Client: A phenylalanine lies among histidines and tryptophans on the strands of my target, an S-protein homolog from Solanaceae.

The target sequence is: MKTVFSILLVLSCLFLQQRNAISKTHVHVVDGLASNNPPLKLHCASGDNELGWHYPKPGDDFNFSFTPSEVVTTIFFCHFWWGAKDSAFEVYNTDGNCGKDNSQICYWLVKEDGFYFAHDHESPPASAYVKKSGW

My starting minibinder is: YREEAEREFREMTEGIKEEFREKLKNISSDDKESKRALVSDAMDIFRRKLREEYRRSADEGEDEEILEEYDERFFRFWRWAMRQL

In silico complex, binder last:
């Protein structure tokens, strides 16, 4: 009798732990440039959400969060401008960057030679970043 | 002059859209990877054309408003492409 009751309590705790896994996803875009001359400019949006224009300085962390849908694909697209250069890509896609890894936190680091990505780290070390693209 | 440039840009945009629609017909509705690649490819083509137009405007006395106009065209095209899927 005691053993069955203890097993039910443990199973209940495990079940509750699984149900508490729902949380927000965080996406960070960090200005890793050495200088703000020329300045970095970016515009981010999803299908329904406008995140606006951002003008980070070296070291600034533009970030946003959302609750991922279980039924629709979520995509956040950013367009980066840096002097005469520009680049654009999905900083989050349910079926791609960040989302395909089932990550709750993702970082993009903007550098002079391109864009670096890390996931599942808060304040990722340099070794966690992987170059995804250039300018 | 500006009217002619706008007409040429609209014609170029419609050409990209038509090619996108034709390629999309050949992709299975459940093939998310091919659809993502098609959007990515179309966005790269459109972005390069925007960059060309922006550089010309920048050389002629550009300002932040011109940059914002071209960026707005980029996101408008992206949302159009997503609605096709």
């Amino acid at each position: 009798m005691k053993t069955v009751f203890s097993i039910l309590l443990v199973l209940s705790c495990l079940f509750l732990q699984q149900r508490n896994a729902i949380s927000k996803t965080h996406v960070h875009v960090v200005d890793g440039l050495a200088s703000n001359n020329p300045p970095l400019k970016l515009h981010c949006a999803s299908g329904d959400n406008e995140l606006g224009w951002h003008y980070p300085k070296p070291g600034d962390d533009f970030n946003f969060s959302f609750t991922p849908s279980e039924v629709v694909t979520t995509i956040f697209f950013c367009h980066f401008w840096w002097g005469a250069k520009d680049s654009a890509f999905e900083v989050y896609n349910t079926d791609g960057n960040c989302g395909k890894d089932n990550s709750q936190i993702c970082y993009w680091l903007v550098k002079e030679d391109g864009f670096y990505f890390a996931h599942d780290h808060e304040s990722p070390p340099a070794s966690a970043y992987v170059k995804k693209s250039g300018w | 002059y500006r009217e002619e440039a706008e007409r040429e840009f609209r014609e170029m945009t419609e050409g990209i859209k038509e090619e996108f629609r034709e390629k999309l017909k050949n992709i299975s509705s459940d093939d998310k990877e091919s659809k993502r690649a098609l959007v990515s490819d179309a966005m790269d083509i459109f972005r390069r054309k925007l960059r060309e137009e922006y550089r010309r405007s920048a050389d002629e006395g550009e300002d932040e408003e011109i940059l914002e106009e071209y960026d707005e065209r980029f996101f408008r095209f992206w949302r159009w492409a997503m609605r096709q899927l």

Consultant: That phenylalanine is target F77, and the binder's second and third helices lie across the site around it. All structures and binding effects here are computed, with none tested by experiment.

Client: Binder S40, in helix 2, has no steady target contact. Does S40Q improve affinity?

Consultant: Yes, predicted affinity improves. Glutamine hydrogen-bonds to the backbone of target A88 and rests against F89, probably bridging a gap too wide for serine. This becomes the current lead.

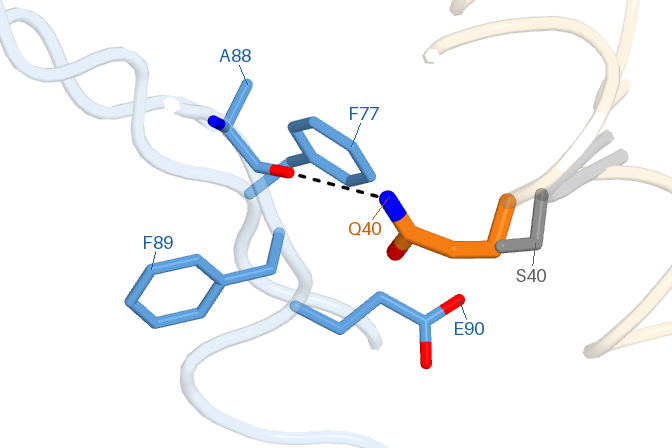
S40Q near target F77, A88, F89 and E90, with the old side chain gray, the new one orange and target residues blue. These views use one predicted model apiece and draw its polar contacts as dashes; the text goes by what most predictions agree on, which may be fewer bonds.

Client: Binder F74, in helix 3, touches target F77, H79 and A88. Is F74V beneficial, detrimental or neutral?

Consultant: Beneficial, in the model, so it is kept. Valine retains target F77 and H79, while binder Y70 gains contact with target H79 and W81. The smaller side chain may let the helix settle differently.

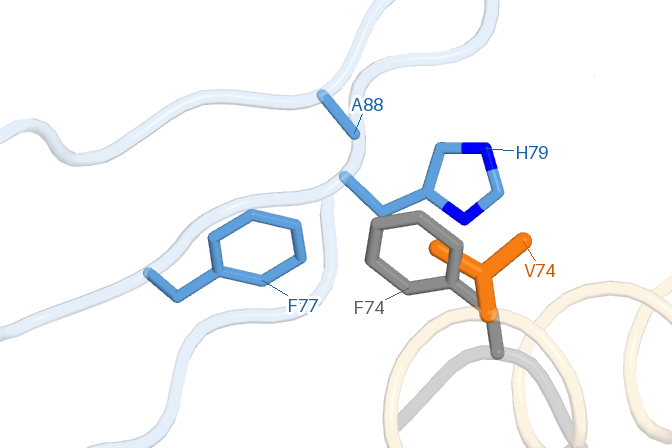
F74V with target F77, H79 and A88.

Client: Binder K32 forms a salt bridge with target D95, A58 has no steady contact, and L67 touches target W81. Are K32R, A58D and L67V together good or bad for binding?

Consultant: Neither, as predicted, and the lead stays. Arginine keeps the bridge, valine still meets target W81, and aspartate finds no partner, so the interface chemistry changes little.

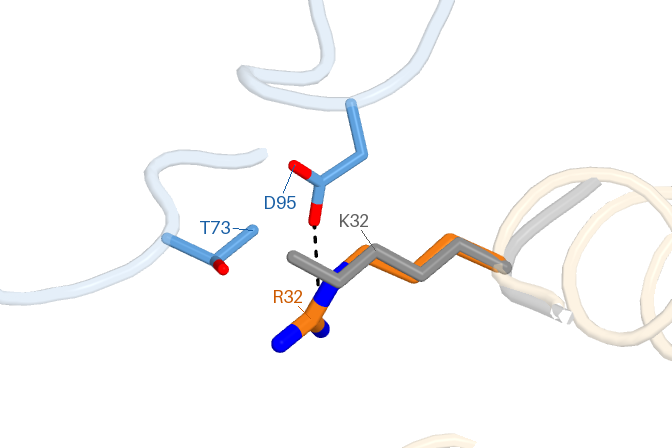
K32R with target T73 and D95.

Client: Binder R36 grazes target I75, E90 and N93, M43 touches F77, and F75 lies against H43, C44, A45 and F77. Is the variant with R36F, M43R and F75Y predicted to bind more strongly?

Consultant: No, it appears to bind far more weakly, with no reliable placement. A charge or hydroxyl beside target F77 could be costly to bury, but no single replacement can be blamed.

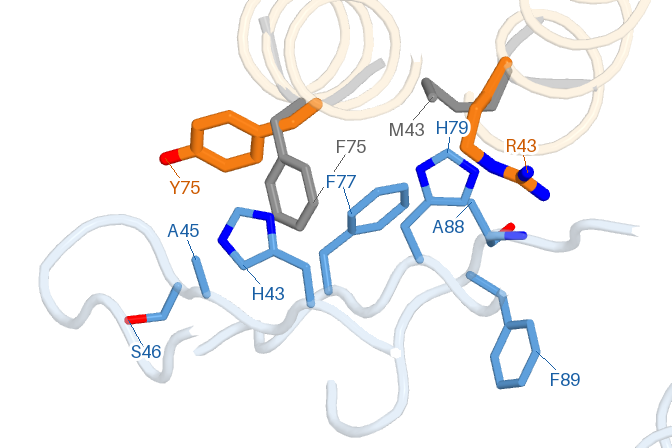
F75Y and M43R overlaid on the lead's pose, near target H43, A45, F77 and H79.

Client: Binder E65, in helix 3, has no lasting partner on the target. Does E65K raise affinity?

Consultant: No, predicted affinity is steady. Lysine has no partner either, which probably explains why reversing the charge matters little.

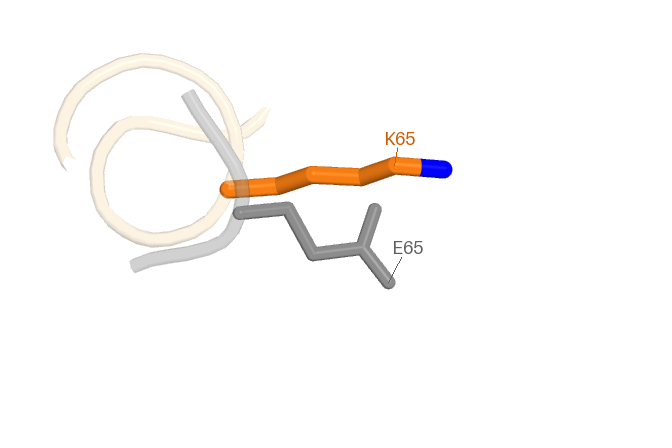
E65K, with no target residue close enough to draw.

Client: Binder A58, in helix 2, is also out of contact. Which label fits A58S?

Consultant: Neutral, by prediction. Serine stays clear of the target, and binder R51 loses its backbone bond to target D86 at no evident cost.

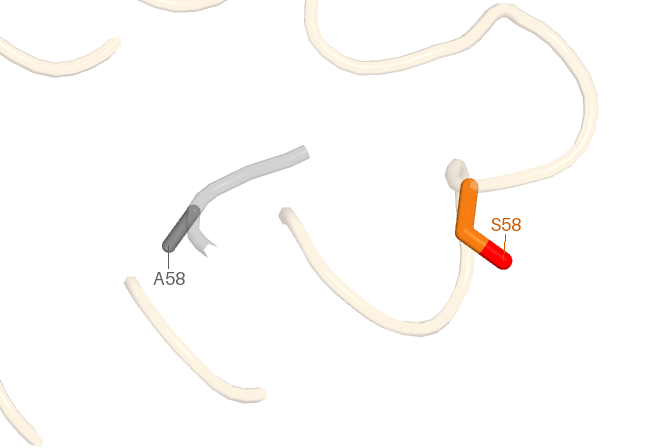
A58S, with the old binder overlaid on the new pose and no target residue nearby.

Client: Binder K32 pairs with target D95, while R47 bonds with D86 and touches S87. Good or bad: K32M with R47K?

Consultant: Bad, by a large predicted margin. Methionine touches target D95 without a salt bridge, and lysine keeps the D86 bonds but loses S87. The missing charge at 32 is a plausible cause, though this pair cannot isolate it.

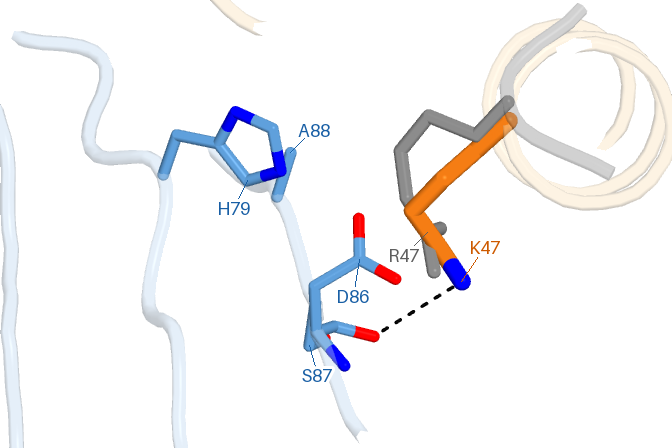
R47K with target H79, D86, S87 and A88.

Client: Does K32Y alone, at that same bridge to target D95, give stronger binding?

Consultant: No, it is predicted to bind more weakly. Tyrosine keeps the contact but loses the bridge. Since the arginine variant held level, positive charge seems to be what counts here.

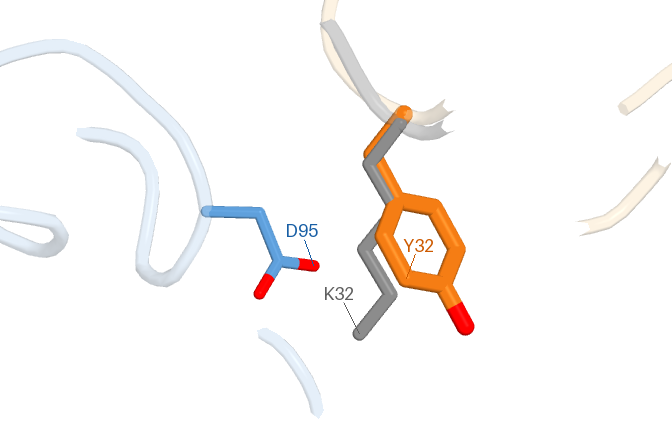
K32Y with target D95.

Client: Binder R51, in helix 2, has a salt bridge and a backbone hydrogen bond with target D86. Does R51N improve affinity?

Consultant: No, computed affinity is about the same. Asparagine hydrogen-bonds to target D86, which apparently suffices. The lead still keeps R51.

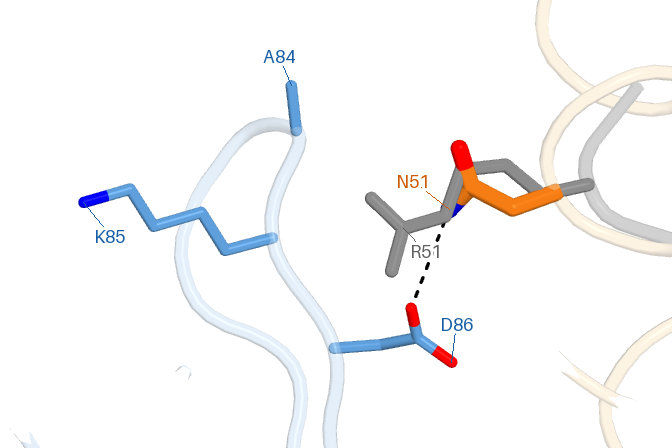
R51N with target A84, K85 and D86.

Client: Binder D71, in helix 3, hydrogen-bonds to target H43 and H79 and touches W53. How would you label D71E?

Consultant: Detrimental, in the prediction. Glutamate still bonds to the histidines, but binder V74 loses target F77 and binder R51 loses its backbone bond to target D86. The extra length may nudge the helix out of place.

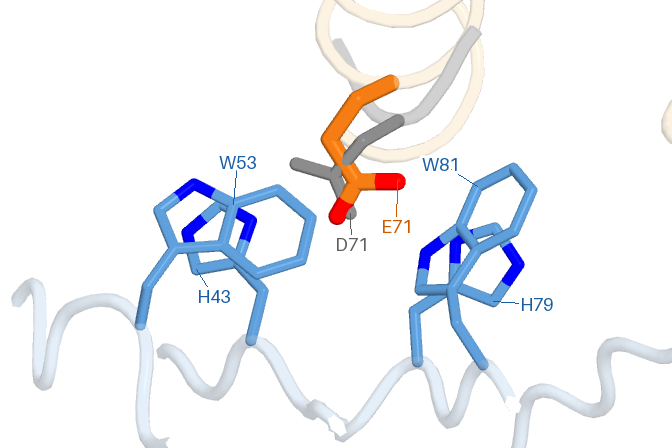
D71E with target H43, W53, H79 and W81.

Client: Binder R36 only brushes target I75, E90 and N93, and binder E68 now has no steady contact. Are R36N and E68K good or bad?

Consultant: Good, as modelled, and both join the lead. Asparagine hydrogen-bonds to target N93 and the D95 backbone, while lysine lies against W53. A short amide seems to suit that polar patch, and lysine can sit well on an aromatic ring, but either could account for the gain.

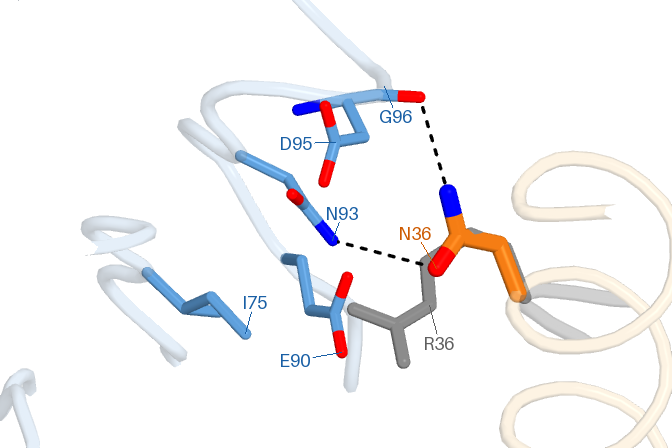
R36N with target I75, E90, N93, D95 and G96.

Client: Back to binder D71 and its bonds to target H43 and H79. Is D71V expected to bind more strongly?

Consultant: No, it is expected to bind far more weakly. Valine touches the histidines but cannot hydrogen-bond to them. The binder shifts, and its N36, Q40 and E64 lose links to target N93, F89 and K41 respectively. Aspartate probably anchors the pose through both its chemistry and its length.

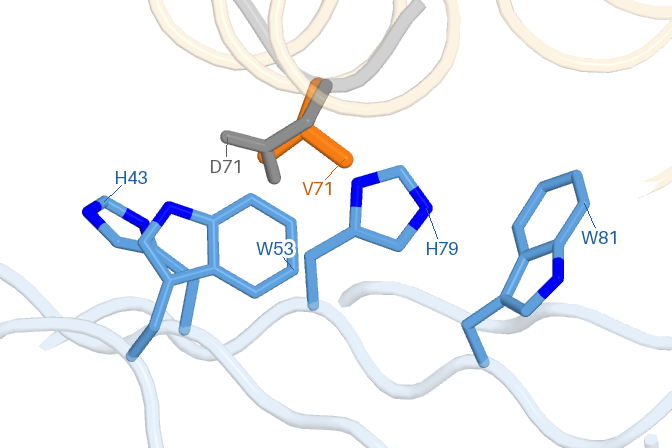
D71V with target H43, W53, H79 and W81.

Client: Binder K32 pairs with target D95, Q40 meets A88 and F89, and Y70 touches H79 and W81 while bonding to D86. Do K32Y, Q40I and Y70N improve affinity?

Consultant: No, predicted affinity drops sharply, and the model finds no convincing pose. K32Y was unfavorable alone, and losing the glutamine's amide and the ring at 70 may compound that.

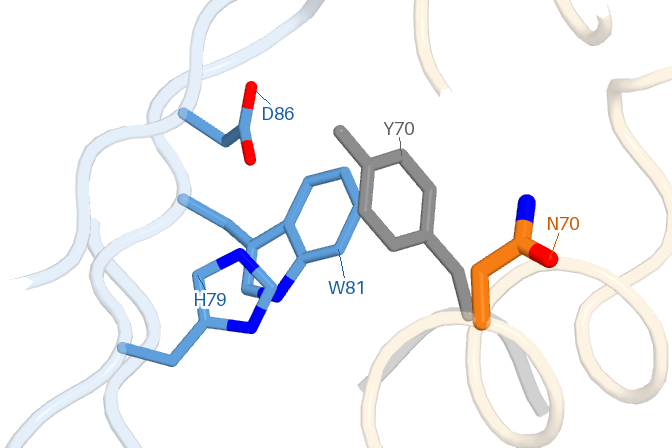
Y70N overlaid on the lead's pose, with target H79, W81 and D86.

Client: Binder V74 touches target F77 and H79, D71 holds the histidines, and K32 bridges to D95. What label goes to K32Y, D71M and V74Y together?

Consultant: Strongly detrimental, by prediction, with no dependable pose. Methionine cannot reproduce the aspartate's bonds, and tyrosine returns bulk to a position where valine outdid phenylalanine. These possible costs cannot be separated from that of K32Y.

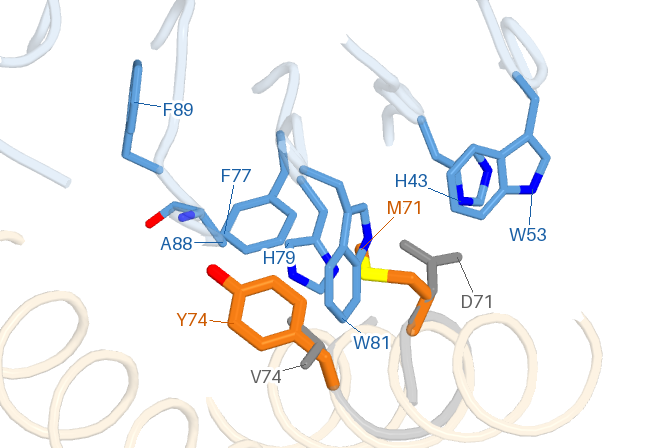
D71M and V74Y overlaid on the lead's pose, near target H43, W53, F77 and H79.

Client: Binder D44 skims target A88, F75 covers H43, C44, A45 and F77, and R79 bonds to the S46 backbone. Good or bad: D44F, F75W and R79K?

Consultant: Bad for predicted binding. Tryptophan keeps those contacts and adds a hydrogen bond to target H43, but binder F44 and K79 find no steady partner, and binder Q40 loses target A88 and F89. The larger ring may disturb the fit, though it is not isolated here.

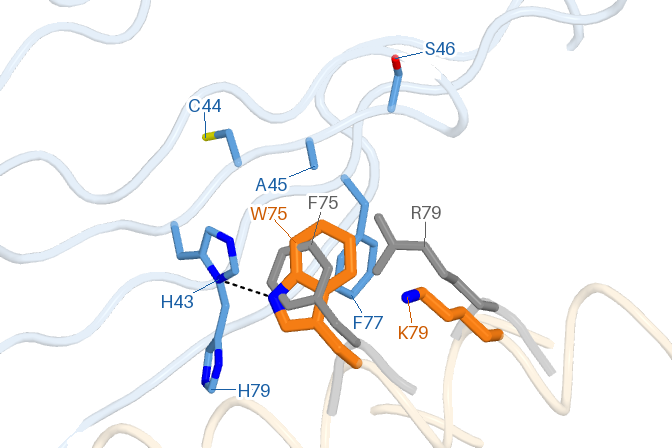
F75W and R79K with target H43, C44, A45, S46, F77 and H79.

Client: Binder R47 bridges to target D86 and touches S87, loop residue E62 has no steady contact, and M82 just reaches target I75 and E90. Does the variant with R47V, E62L and M82R bind more strongly?

Consultant: Yes, the model suggests so, and it becomes the lead. Arginine at 82 rests on target I75 and forms a salt bridge with E90, while valine only grazes D86 and A88, and leucine makes no contact. Binder R51 regains its backbone bond to target D86. The new bridge may outweigh the lost one, but the credit belongs to the set.

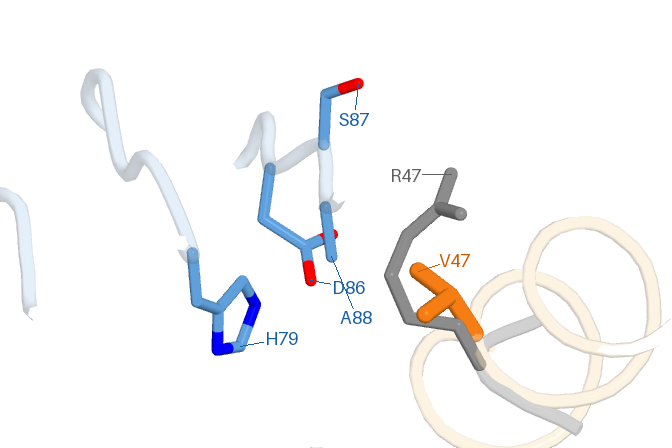
R47V with target H79, D86, S87 and A88.

Client: Binder L85, the last residue in the chain, has no steady contact. Does L85A improve affinity?

Consultant: No, predicted affinity holds level. Alanine also stays off the target, so size probably matters little there.

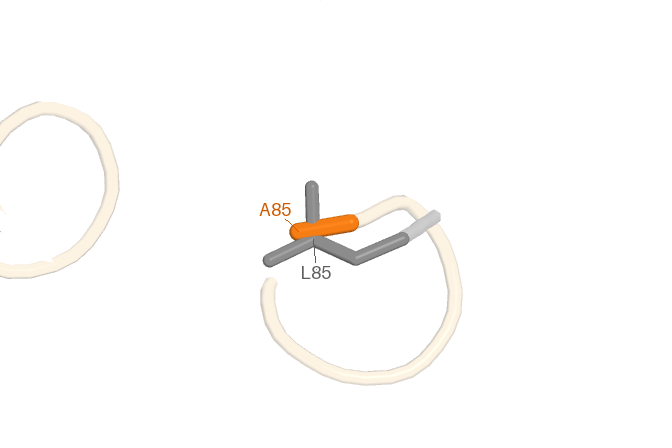
L85A, with no target residue close enough to draw.

Client: Binder Q40 meets target A88 and F89, F75 covers the patch from H43 to A45 plus F77, and W78 touches S46, I75 and F77 while bonding to E90. How do you label Q40V, F75V and W78F?

Consultant: Heavily detrimental, as computed, and the pose becomes uncertain. Together they remove hydrogen-bonding groups and much of the aromatic surface over target F77, which likely explains it, though their shares are unknown.

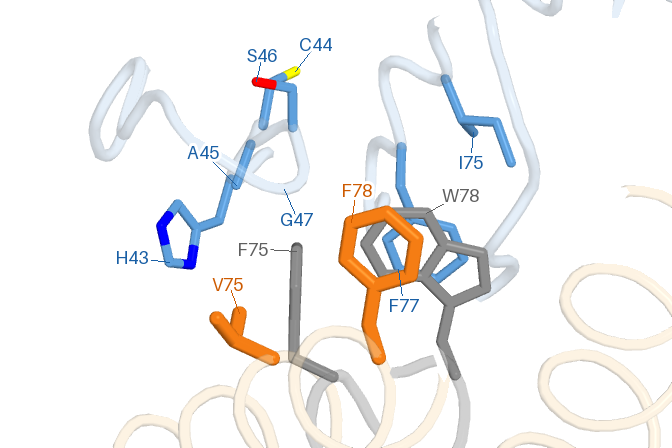
W78F and F75V overlaid on the lead's pose, near target H43, A45, S46, I75 and F77.

Client: Binder K17, in helix 1, and S57, in helix 2, lack steady contacts, while R79 bonds to the backbone of target S46. Are K17R, S57I and R79K good or bad?

Consultant: Neither, in the prediction, so the lead stands. None of the new side chains holds the target, suggesting that the bond to target S46 is dispensable.

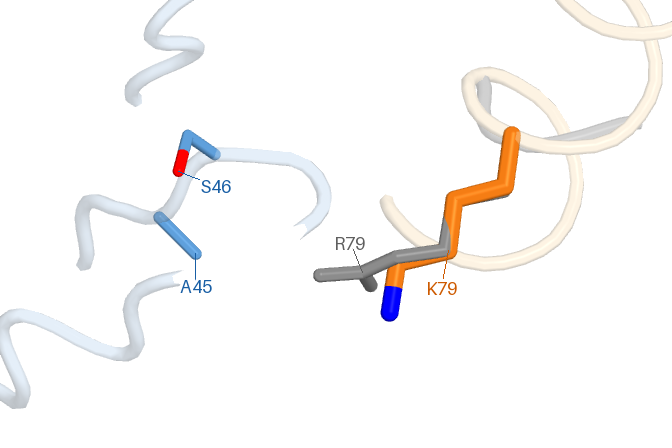
R79K with target A45 and S46.

Client: Which design comes out best overall?

Consultant: The current lead, carrying R36N, S40Q, R47V, E62L, E68K, F74V and M82R. It is predicted to bind far better than the start, with a confidently modelled interface.

Its sequence is: YREEAEREFREMTEGIKEEFREKLKNISSDDKESKNALVQDAMDIFVRKLREEYRRSADEGLDEEILKEYDERVFRFWRWARRQL

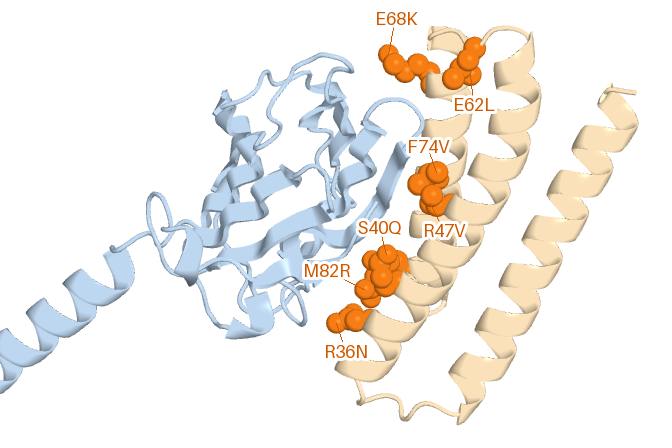
The final complex, with the target pale blue, the binder pale orange and side chains that differ from the start as orange spheres.

Client: What does this target want from a binder?

Consultant: On helix 3, the predictions favor aspartate at 71 for target H43 and H79, and a compact hydrophobic residue at 74. Binder Y70, F75 and W78 supply the surrounding aromatic packing, although they were only replaced in combinations.

On helix 2, they favor a positive charge at 32 for target D95 and glutamine at 40 for the A88 backbone. Binder N36, K68 and R82, facing target N93, W53 and E90, also have support, but only within groups.

They argue against lengthening the side chain at 71 or making it nonpolar, removing the charge at 32, and probably restoring a large ring at 74. Replacements at 58, 65 and 85, away from the target, offer little predicted gain.